# Nanobody variants against a Streptomyces NIPSNAP domain-containing protein

Target: MITEYRRYRCAPDDAPDLEHRFRHLAAPLFAAHGFRVAGAWTPARTGAAGDFLYAVHWSDTQAMAEGWQRFRDDPAWQRGRRHPRYERLRPEITSTAWRPADFLGPAGRR

Starting nanobody (numbered sequentially, not by an antibody scheme): QVQLVETGGGLVQPGGSLRLSCTASGFTFSKSYMTWYRQAPGKQRELVAVIDSDGSKANYTDSVRGRFTISRDNTKNMVYLQMNSLKPEDTAVYYCNVVGSESWGQGTQVTVSS

Predicted structure:
Amino acid sequence: MITEYRRYRCAPDDAPDLEHRFRHLAAPLFAAHGFRVAGAWTPARTGAAGDFLYAVHWSDTQAMAEGWQRFRDDPAWQRGRRHPRYERLRPEITSTAWRPADFLGPAGRR
Amino acid sequence: QVQLVETGGGLVQPGGSLRLSCTASGFTFSKSYMTWYRQAPGKQRELVAVIDSDGSKANYTDSVRGRFTISRDNTKNMVYLQMNSLKPEDTAVYYCNVVGSESWGQGTQVTVSS
């Protein structure tokens, strides 16, 4: 199992539309494609509009690559991202993938 | 304009079943992914289920997987949610929607009480 962390950054003026796209387009399609979304977060500081992080669990890097390919090729995503509200959004996206560490041992899993 | 009408809610005992219906108009139904959401008082609306445009694939949030079944009839522009083995925590207003829409119907109340 691996966990992919994706961080999105955009100008604050774009944040309402980026969040709207995530909530109403991306998240339902993640569910449709069986993505195991582990959570989503914003920075704990004030004034952090347009900055958020979410995590997806994958069985391995092949599943991750195939999962994103299915998502990108989905006609619902392709059509939805071109909606006038979203079509200008160009967020900076970084992606890192991580394997579970064993440092927490059984106590971290209780 | 997207219009959604949910029906089929009611009061049921734990372990019971209900079937919700959704009539949808104002968009090309047969090319759209359809969803069910629910919202308990004081909580955020949460995704329950999603079905692809031809009904061949469906997915569910973990808390309802194995108990709820989403389906659709493209000839009638209808979406359904079969809810079995109902629990008190399933108590909520249930809404259908089309992926990407901000329009919501009035929803249908489901109440599971002992």
């Amino acid at each position: 199992m691996i966990t992919e962390y994706r961080r999105y950054r955009c100008a604050p003026d774009d944040a309402p539309d980026l969040e709207h796209r995530f909530r109403h387009l991306a998240a339902p399609l993640f569910a449709a494609h069986g993505f195991r979304v582990a959570g989503a977060w914003t920075p704990a500081r004030t004034g952090a509009a347009g900055d958020f992080l979410y995590a997806v669990h994958w069985s391995d890097t092949q599943a991750m690559a195939e999962g994103w390919q299915r998502f990108r090729d989905d006609p619902a995503w392709q059509r939805g991202r071109r909606h006038p509200r979203y079509e200008r959004l160009r967020p900076e996206i970084t992606s890192t993938a991580w394997r579970p560490a064993d440092f927490l041992g059984p106590a971290g899993r209780r | 304009q997207v219009q959604l009408v949910e029906t089929g809610g009611g009061l049921v005992q734990p372990g019971g079943s209900l079937r919700l219906s959704c009539t949808a108009s104002g968009f090309t139904f047969s090319k759209s992914y359809m969803t069910w959401y629910r919202q308990a008082p004081g909580k955020q609306r949460e995704l329950v289920a999603v079905i692809d445009s031809d009904g061949s694939k469906a997915n569910y949030t973990d808390s309802v997987r194995g108990r709820f079944t989403i389906s659709r009839d493209n000839t009638k522009n209808m979406v359904y949610l079969q809810m079995n083995s109902l629990k008190p925590e399933d108590t909520a207003v249930y809404y259908c929607n089309v992926v990407g829409s901000e329009s919501w119907g009035q929803g249908t109340q489901v109440t599971v009480s002992s």

All structures and binding effects described here are computed, not measured.

## Tyr33Val and Glu102Asp

The binder's Tyr33, in CDR1, packs against target Leu29, Ala32, Asp74 and Ala76 and hydrogen-bonds to Asp74. Its Glu102, in CDR3, lies against target His20 and forms a salt bridge with Arg85. Does this variant gain or lose affinity?

Prediction: It loses affinity, and the starting design remains the current lead. No reliable binding pose emerges. Valine has neither tyrosine's reach nor its hydroxyl, which may explain the loss, although either substitution could contribute.

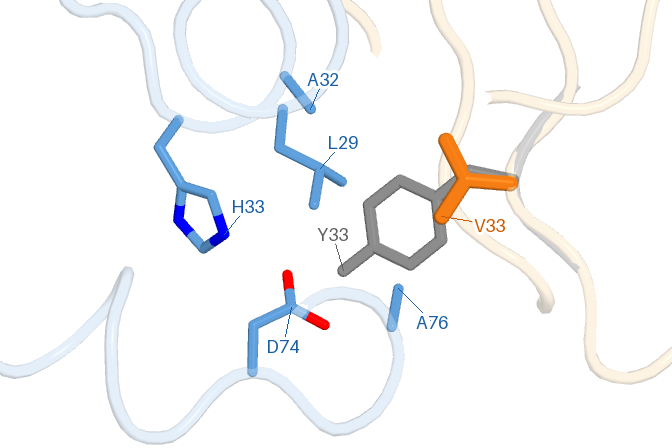
Tyr33Val laid onto the earlier pose near target Leu29, Ala32 and Asp74, with the old side chain gray, the new one orange and target residues blue. Here and below, any dashes link polar atoms that lie close in one sampled model; a bond that most other predictions lack is treated as absent in the text.

## Thr35Leu and Glu102Asp

The binder's Thr35, in CDR1, only grazes target Pro28, while Glu102 contacts target His20 and Arg85. Does this variant outperform the current lead?

Prediction: It does, and both substitutions are carried forward. Leu35 packs against Pro28, a good nonpolar match. The shorter Asp102 keeps the salt bridge, hydrogen-bonds to His20 and lies against both His20 and target His24. Either could supply the gain, and Tyr33Val now looks the likelier cause of the previous loss.

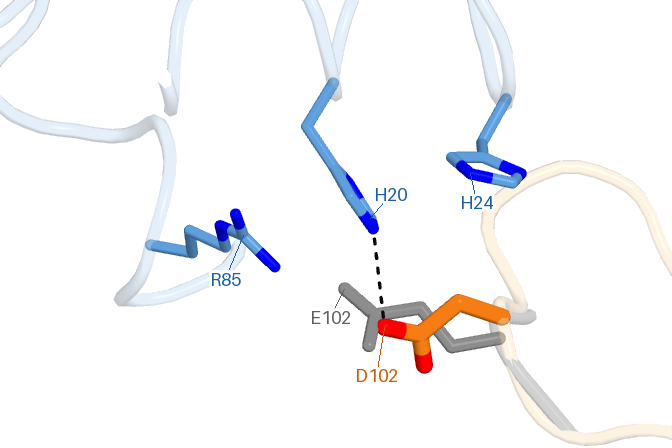
Glu102Asp with target His20, His24 and Arg85.

## Leu35Ile and Asn59Tyr

The binder's Leu35 rests on target Pro28. Its Asn59, in CDR2, hydrogen-bonds to the backbone of target Ala31 and Ala32. Do these substitutions strengthen binding?

Prediction: No, binding gets much weaker, with no dependable pose. Tyrosine probably cannot reproduce the short amide's backbone bonds, and isoleucine's earlier branch may fit Pro28 less well.

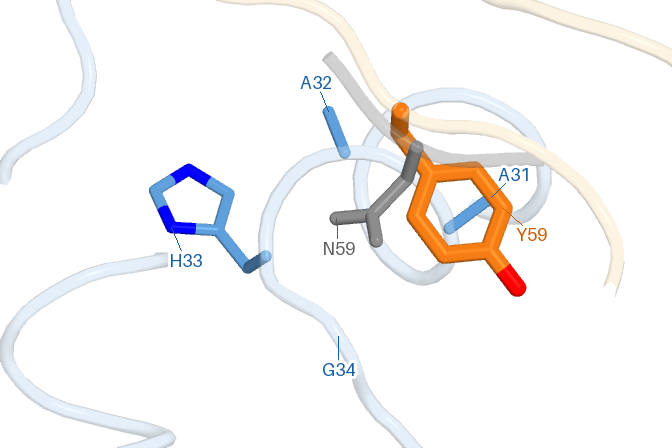
Asn59Tyr beside target Ala31, Ala32, His33 and Gly34.

## Lys31Arg and Leu35Tyr

The binder's Lys31, in CDR1, makes a backbone hydrogen bond to target Arg79, and Leu35 contacts target Pro28. How does this pair rate for binding?

Prediction: Very harmful, most likely. The variant cannot be placed on the target with confidence. Arginine keeps the positive charge and could keep a backbone bond, so crowding by tyrosine near Pro28 is the more plausible cause.

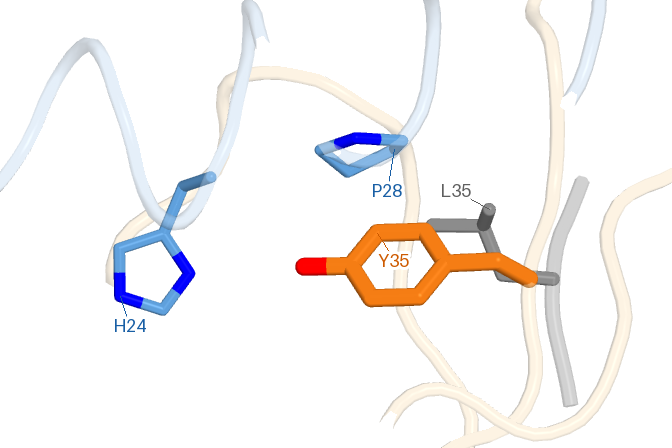
Leu35Tyr near target His24 and Pro28.

## Tyr33Trp and Gly100Phe

The binder's Tyr33 bridges target Leu29 and Ala32 to Asp74 and Ala76. Gly100, in its CDR3, bonds backbone to backbone with target His24. Would these substitutions give a firmer hold?

Prediction: No, a far looser one, and the binding arrangement is uncertain. Both add bulk where the binder already lies close to the target, and tryptophan lacks the hydroxyl that suits Asp74.

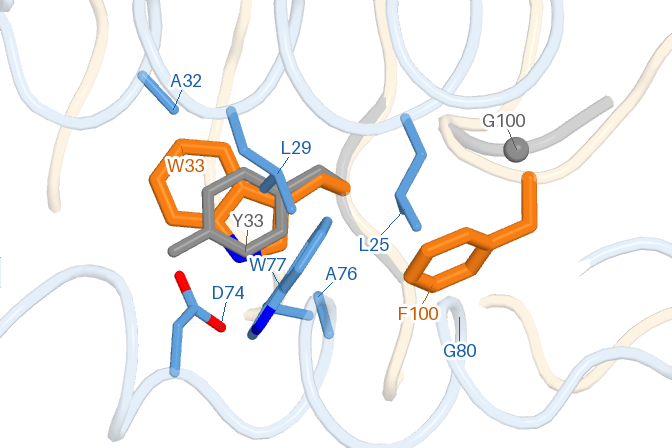
Tyr33Trp and Gly100Phe laid onto the earlier pose, near target Leu25, Leu29, Asp74 and Trp77.

## Asn59Phe and Ser101Phe

The binder's Asn59 bonds to the backbone of target Ala31 and Ala32. Ser101, in its CDR3, makes a backbone hydrogen bond to target His24. Would two phenylalanines help or hurt?

Prediction: They hurt badly, leaving no trustworthy pose. A phenyl ring cannot replace the hydrogen bonds of Asn59, and a second ring may crowd CDR3.

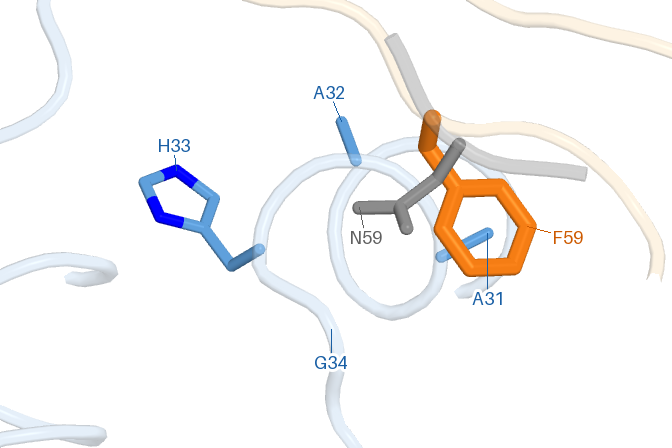
Asn59Phe beside target Ala31, Ala32, His33 and Gly34.

## Val50Gln and Val99Lys

The binder's Val50, in CDR2, packs against target Ala31 and Ala32. Its Val99, in CDR3, sits by target Leu25, Pro28 and Leu29. Does affinity rise or fall?

Prediction: It falls steeply, and no convincing complex forms. Both valines face nonpolar helix surface, where an amide or a charge would probably shed water without finding a partner.

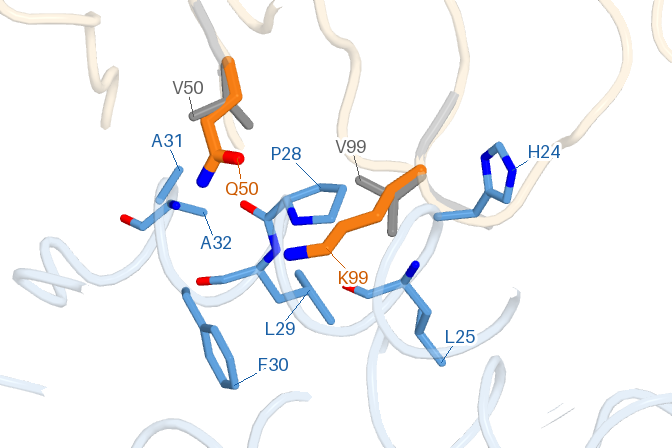
Val99Lys and Val50Gln laid onto the earlier pose, near target Leu25, Pro28, Leu29, Ala31 and Ala32.

## Lys31Asp and Tyr33Asn

The binder's Lys31 has a backbone bond to target Arg79, and Tyr33 covers target Leu29, Ala32, Asp74 and Ala76. Does this variant bind better than the current lead?

Prediction: No, it underperforms by a wide margin and has no reliable pose. Aspartate might suit the positive Arg79, but asparagine is probably too small and polar to replace the ring's packing.

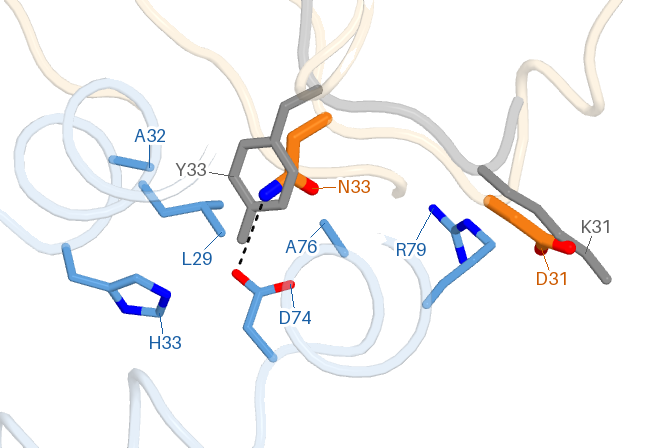
Tyr33Asn and Lys31Asp near target Leu29, Ala32, Asp74 and Arg79.

## Gly100Asn and Ser101Ile

The binder's Gly100 and Ser101 both make backbone hydrogen bonds to target His24. Do these substitutions tighten its grip?

Prediction: No, binding weakens. Asn100 keeps its backbone bond, packs against target Leu25 and hydrogen-bonds to target Tyr86, but Ile101 only brushes His24. The lost bond at 101 may outweigh the added contacts.

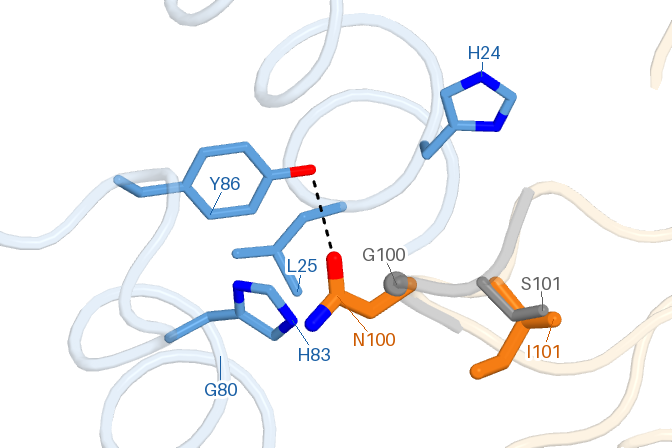
Gly100Asn and Ser101Ile with target His24, Leu25 and Tyr86.

## Tyr33Arg and Val50Ser

The binder's Tyr33 hydrogen-bonds to target Asp74 and packs on Leu29, Ala32 and Ala76, while Val50 covers target Ala31 and Ala32. How should this combination be rated?

Prediction: Probably very harmful, with the binder's position unresolved. Arginine could in principle pair with Asp74, but both substitutions put polar groups against largely nonpolar surface.

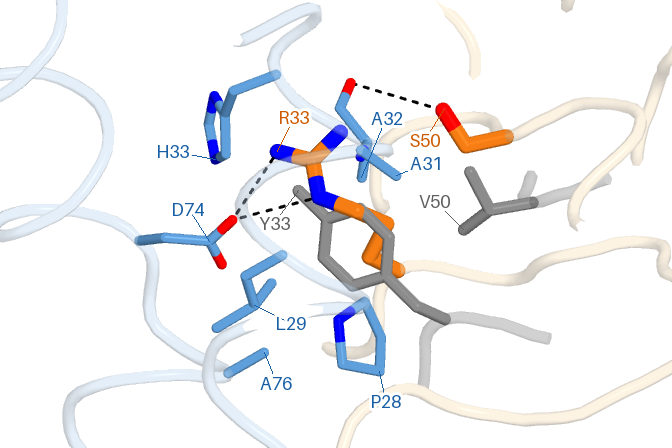
Tyr33Arg and Val50Ser near target Leu29, Ala31, Ala32 and Asp74.

## Lys31Tyr and Val99Lys

The binder's Lys31 makes its backbone bond to target Arg79, and Val99 lies on the target's Leu25 and Leu29 patch. With these substitutions, would it hold on more firmly?

Prediction: No, much less firmly, and no pose is well supported. This second loss with Lys99 suggests that charge suits the leucine patch poorly, though the substitution is never tested alone.

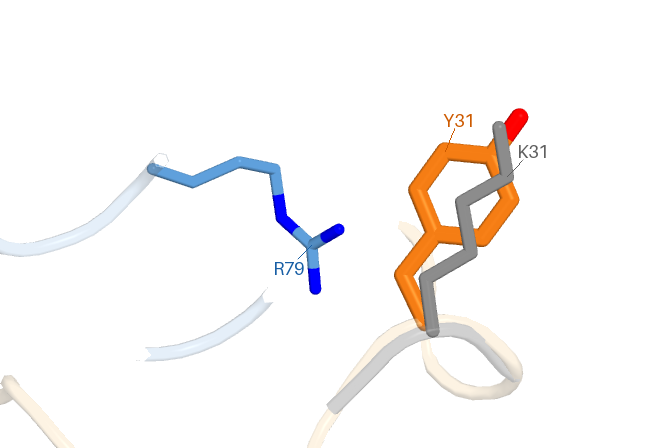
Lys31Tyr laid onto the earlier pose beside target Arg79.

## Tyr33Phe and Gly100Leu

The binder's Tyr33 offers target Asp74 a hydroxyl and packs its ring against Leu29, Ala32 and Ala76. Gly100 bonds to the backbone of target His24. Does this pair help or hurt the interaction?

Prediction: It hurts greatly, and the complex is uncertain. Phenylalanine keeps the ring but cannot bond to Asp74. Leucine could also crowd CDR3, so the hydroxyl's own value remains unclear.

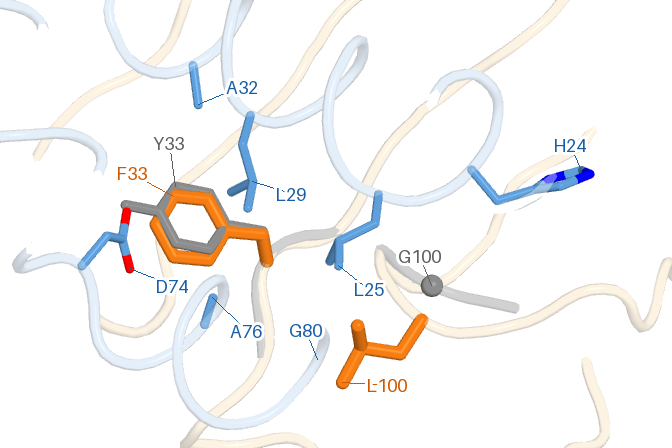
Tyr33Phe and Gly100Leu laid onto the earlier pose, near target His24, Leu25, Leu29 and Asp74.

## Asp52Trp and Ser101Val

The binder's Asp52, in CDR2, has no consistent contact with the target. Ser101 makes a backbone bond to target His24. Is affinity gained or lost?

Prediction: Affinity rises greatly, and this variant becomes the current lead. Trp52 packs against target Ala32 and His33 and hydrogen-bonds to the Ala32 backbone, while Val101 preserves the His24 bond. Tryptophan, with its broad ring and hydrogen-bond donor, is the likelier source of the gain because it adds contacts.

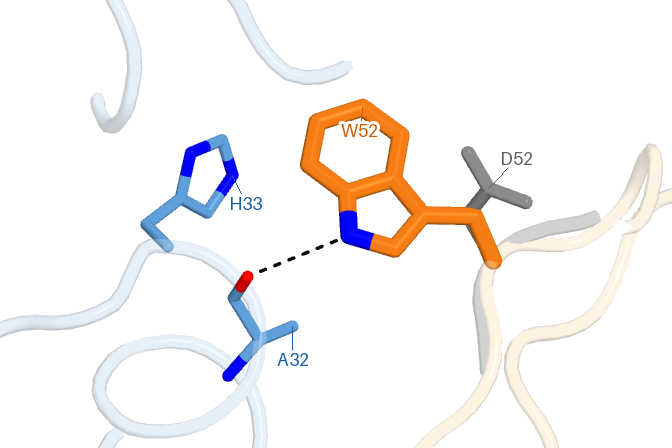
Asp52Trp with target Ala32 and His33.

## Val99Ala and Val101Arg

The binder's Val99 packs against target Leu25 and Leu29, and Val101 has the backbone bond to target His24. Does this variant outdo the current lead?

Prediction: No, it underperforms. Ala99 merely skims target His24 and Pro28, and Arg101 makes only glancing contact with His24. Losing both the leucine packing and the bond plausibly explains the decline.

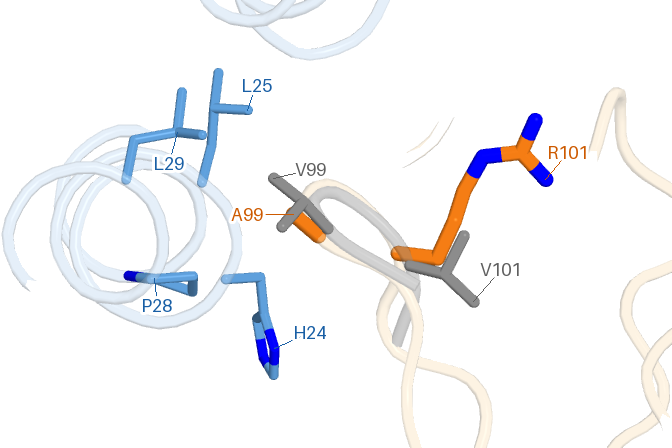
Val99Ala and Val101Arg near target His24, Leu25, Pro28 and Leu29.

## Tyr33Val and Val101Ser

The binder's Tyr33 still spans target Leu29, Ala32, Asp74 and Ala76, and Val101 bonds to target His24. Is binding strengthened?

Prediction: No, it is far weaker, without a credible pose. Serine made the same bond at 101 in earlier leads, so suspicion falls on Val33, for which Trp52 apparently cannot compensate.

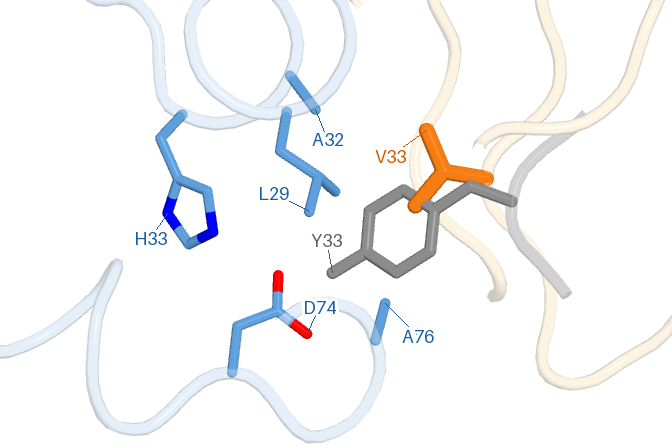
Tyr33Val near target Leu29, Ala32, Asp74 and Ala76.

## Tyr33Glu and Trp52Tyr

The binder's Tyr33 hydrogen-bonds to target Asp74, and Trp52 packs against target Ala32 and His33 while bonding to the Ala32 backbone. How do these substitutions rate?

Prediction: Most likely very harmful, with no dependable placement. Glutamate may repel Asp74, and tyrosine at 52 may not match tryptophan's packing or bond geometry.

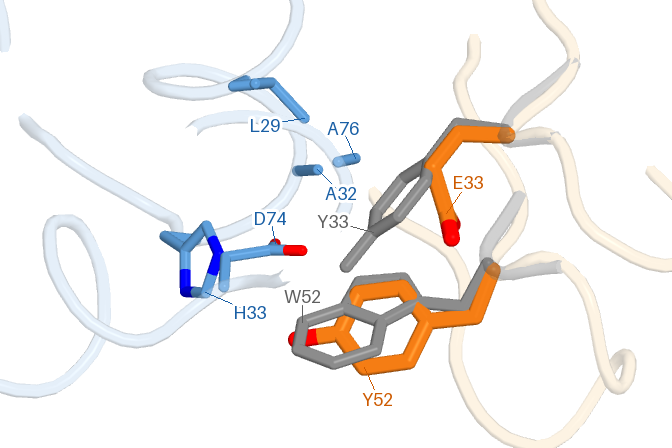
Tyr33Glu and Trp52Tyr laid onto the earlier pose, near target Ala32, His33 and Asp74.

## Leu35Pro and Asn59Phe

The binder's Leu35 contacts target Pro28, and Asn59 bonds to the backbone of target Ala31 and Ala32. Would this variant grip more firmly?

Prediction: No, far less firmly, and its pose is in doubt. Proline may distort the binder's strand, while phenylalanine again removes the amide at 59.

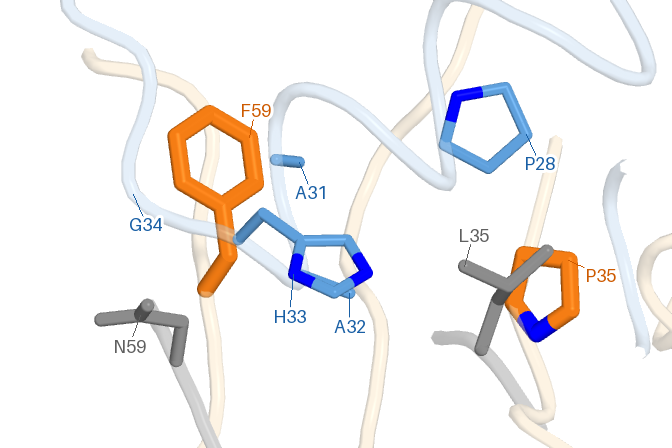
Asn59Phe and Leu35Pro near target Pro28, Ala31 and Ala32.

## Tyr33Leu and Asp102Glu

The binder's Tyr33 lies against target Leu29, Ala32, Asp74 and Ala76. Asp102 here packs against and hydrogen-bonds to target His20 and His24. Do these substitutions help or hurt?

Prediction: They hurt severely, and no clear pose emerges. Glutamate fitted at 102 in the starting design, so Leu33 is the stronger suspect. Nonpolar character alone seems insufficient there.

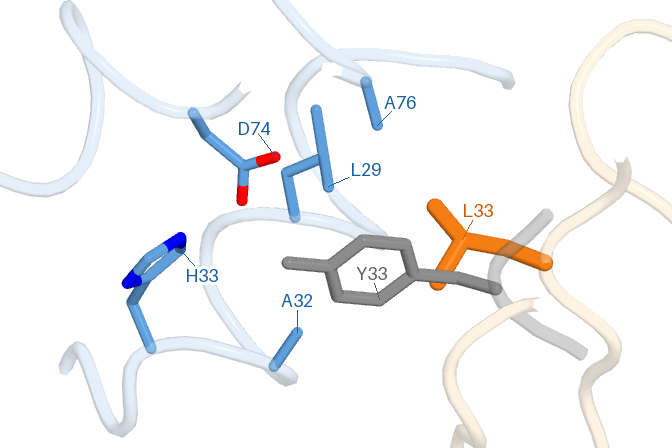
Tyr33Leu near target Leu29, Ala32, Asp74 and Ala76.

## Lys31Ser and Val101Ser

The binder's Lys31 and Val101 make backbone hydrogen bonds to target Arg79 and His24, respectively. Does this variant gain or lose affinity?

Prediction: It gains affinity and becomes the current lead. Ser101 keeps the His24 bond, while Ser31 has only faint contact with Arg79. The contacts do not explain the gain. Removing a positive charge near Arg79 might help, though Asp31 and Tyr31 also removed it and lost alongside other substitutions.

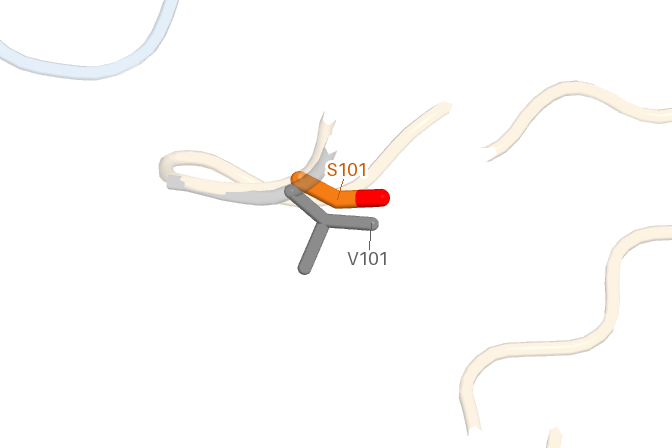
Val101Ser, with no target residue close enough to be drawn.

## The resulting design

The best design overall is: QVQLVETGGGLVQPGGSLRLSCTASGFTFSSSYMLWYRQAPGKQRELVAVIWSDGSKANYTDSVRGRFTISRDNTKNMVYLQMNSLKPEDTAVYYCNVVGSDSWGQGTQVTVSS

It carries Lys31Ser, Thr35Leu, Asp52Trp and Glu102Asp, with position 101 back to serine. It is predicted to bind far better than the starting nanobody, and its interface is modelled with confidence.

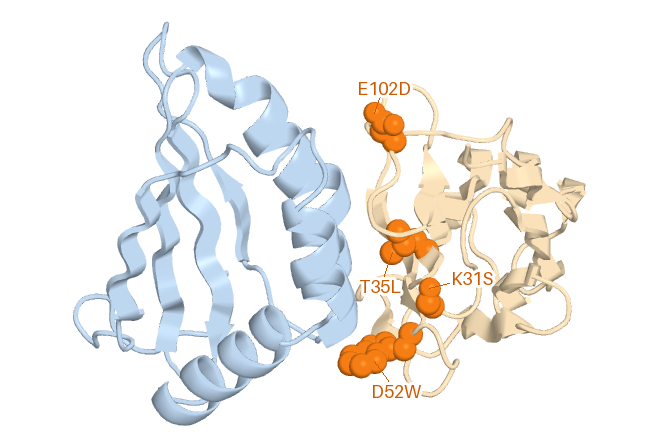
The final complex, with the target pale blue, the binder pale orange and side chains that differ from the start as orange spheres.

## What the predictions favor

Substitutions came in pairs, so preferences at single positions are inferences. The clearest is for tyrosine at binder position 33, packing against target Leu29, Ala32 and Ala76 and bonding to Asp74. Every variant that replaced it fared worse.

Along the target's helical surface, the predictions favor fitted nonpolar side chains: binder Leu35 on Pro28, Val50 on Ala31 and Ala32, and Val99 on Leu25 and Leu29. Binder Trp52 adds packing on target Ala32 and His33 and, like the small amide of Asn59, bonds to the target's backbone.

In CDR3, they favor Gly100 and a small residue at 101, serine or valine, preserving backbone bonds to target His24. The short, acidic Asp102 suits target His20, His24 and Arg85. Serine serves at binder position 31, where the bond to target Arg79 appears dispensable.

The changes to avoid, by these predictions, are polar or charged side chains at binder positions 50 and 99, alanine at 99, aromatic rings at 35 and 59, proline at 35, and added bulk at 100 and 101.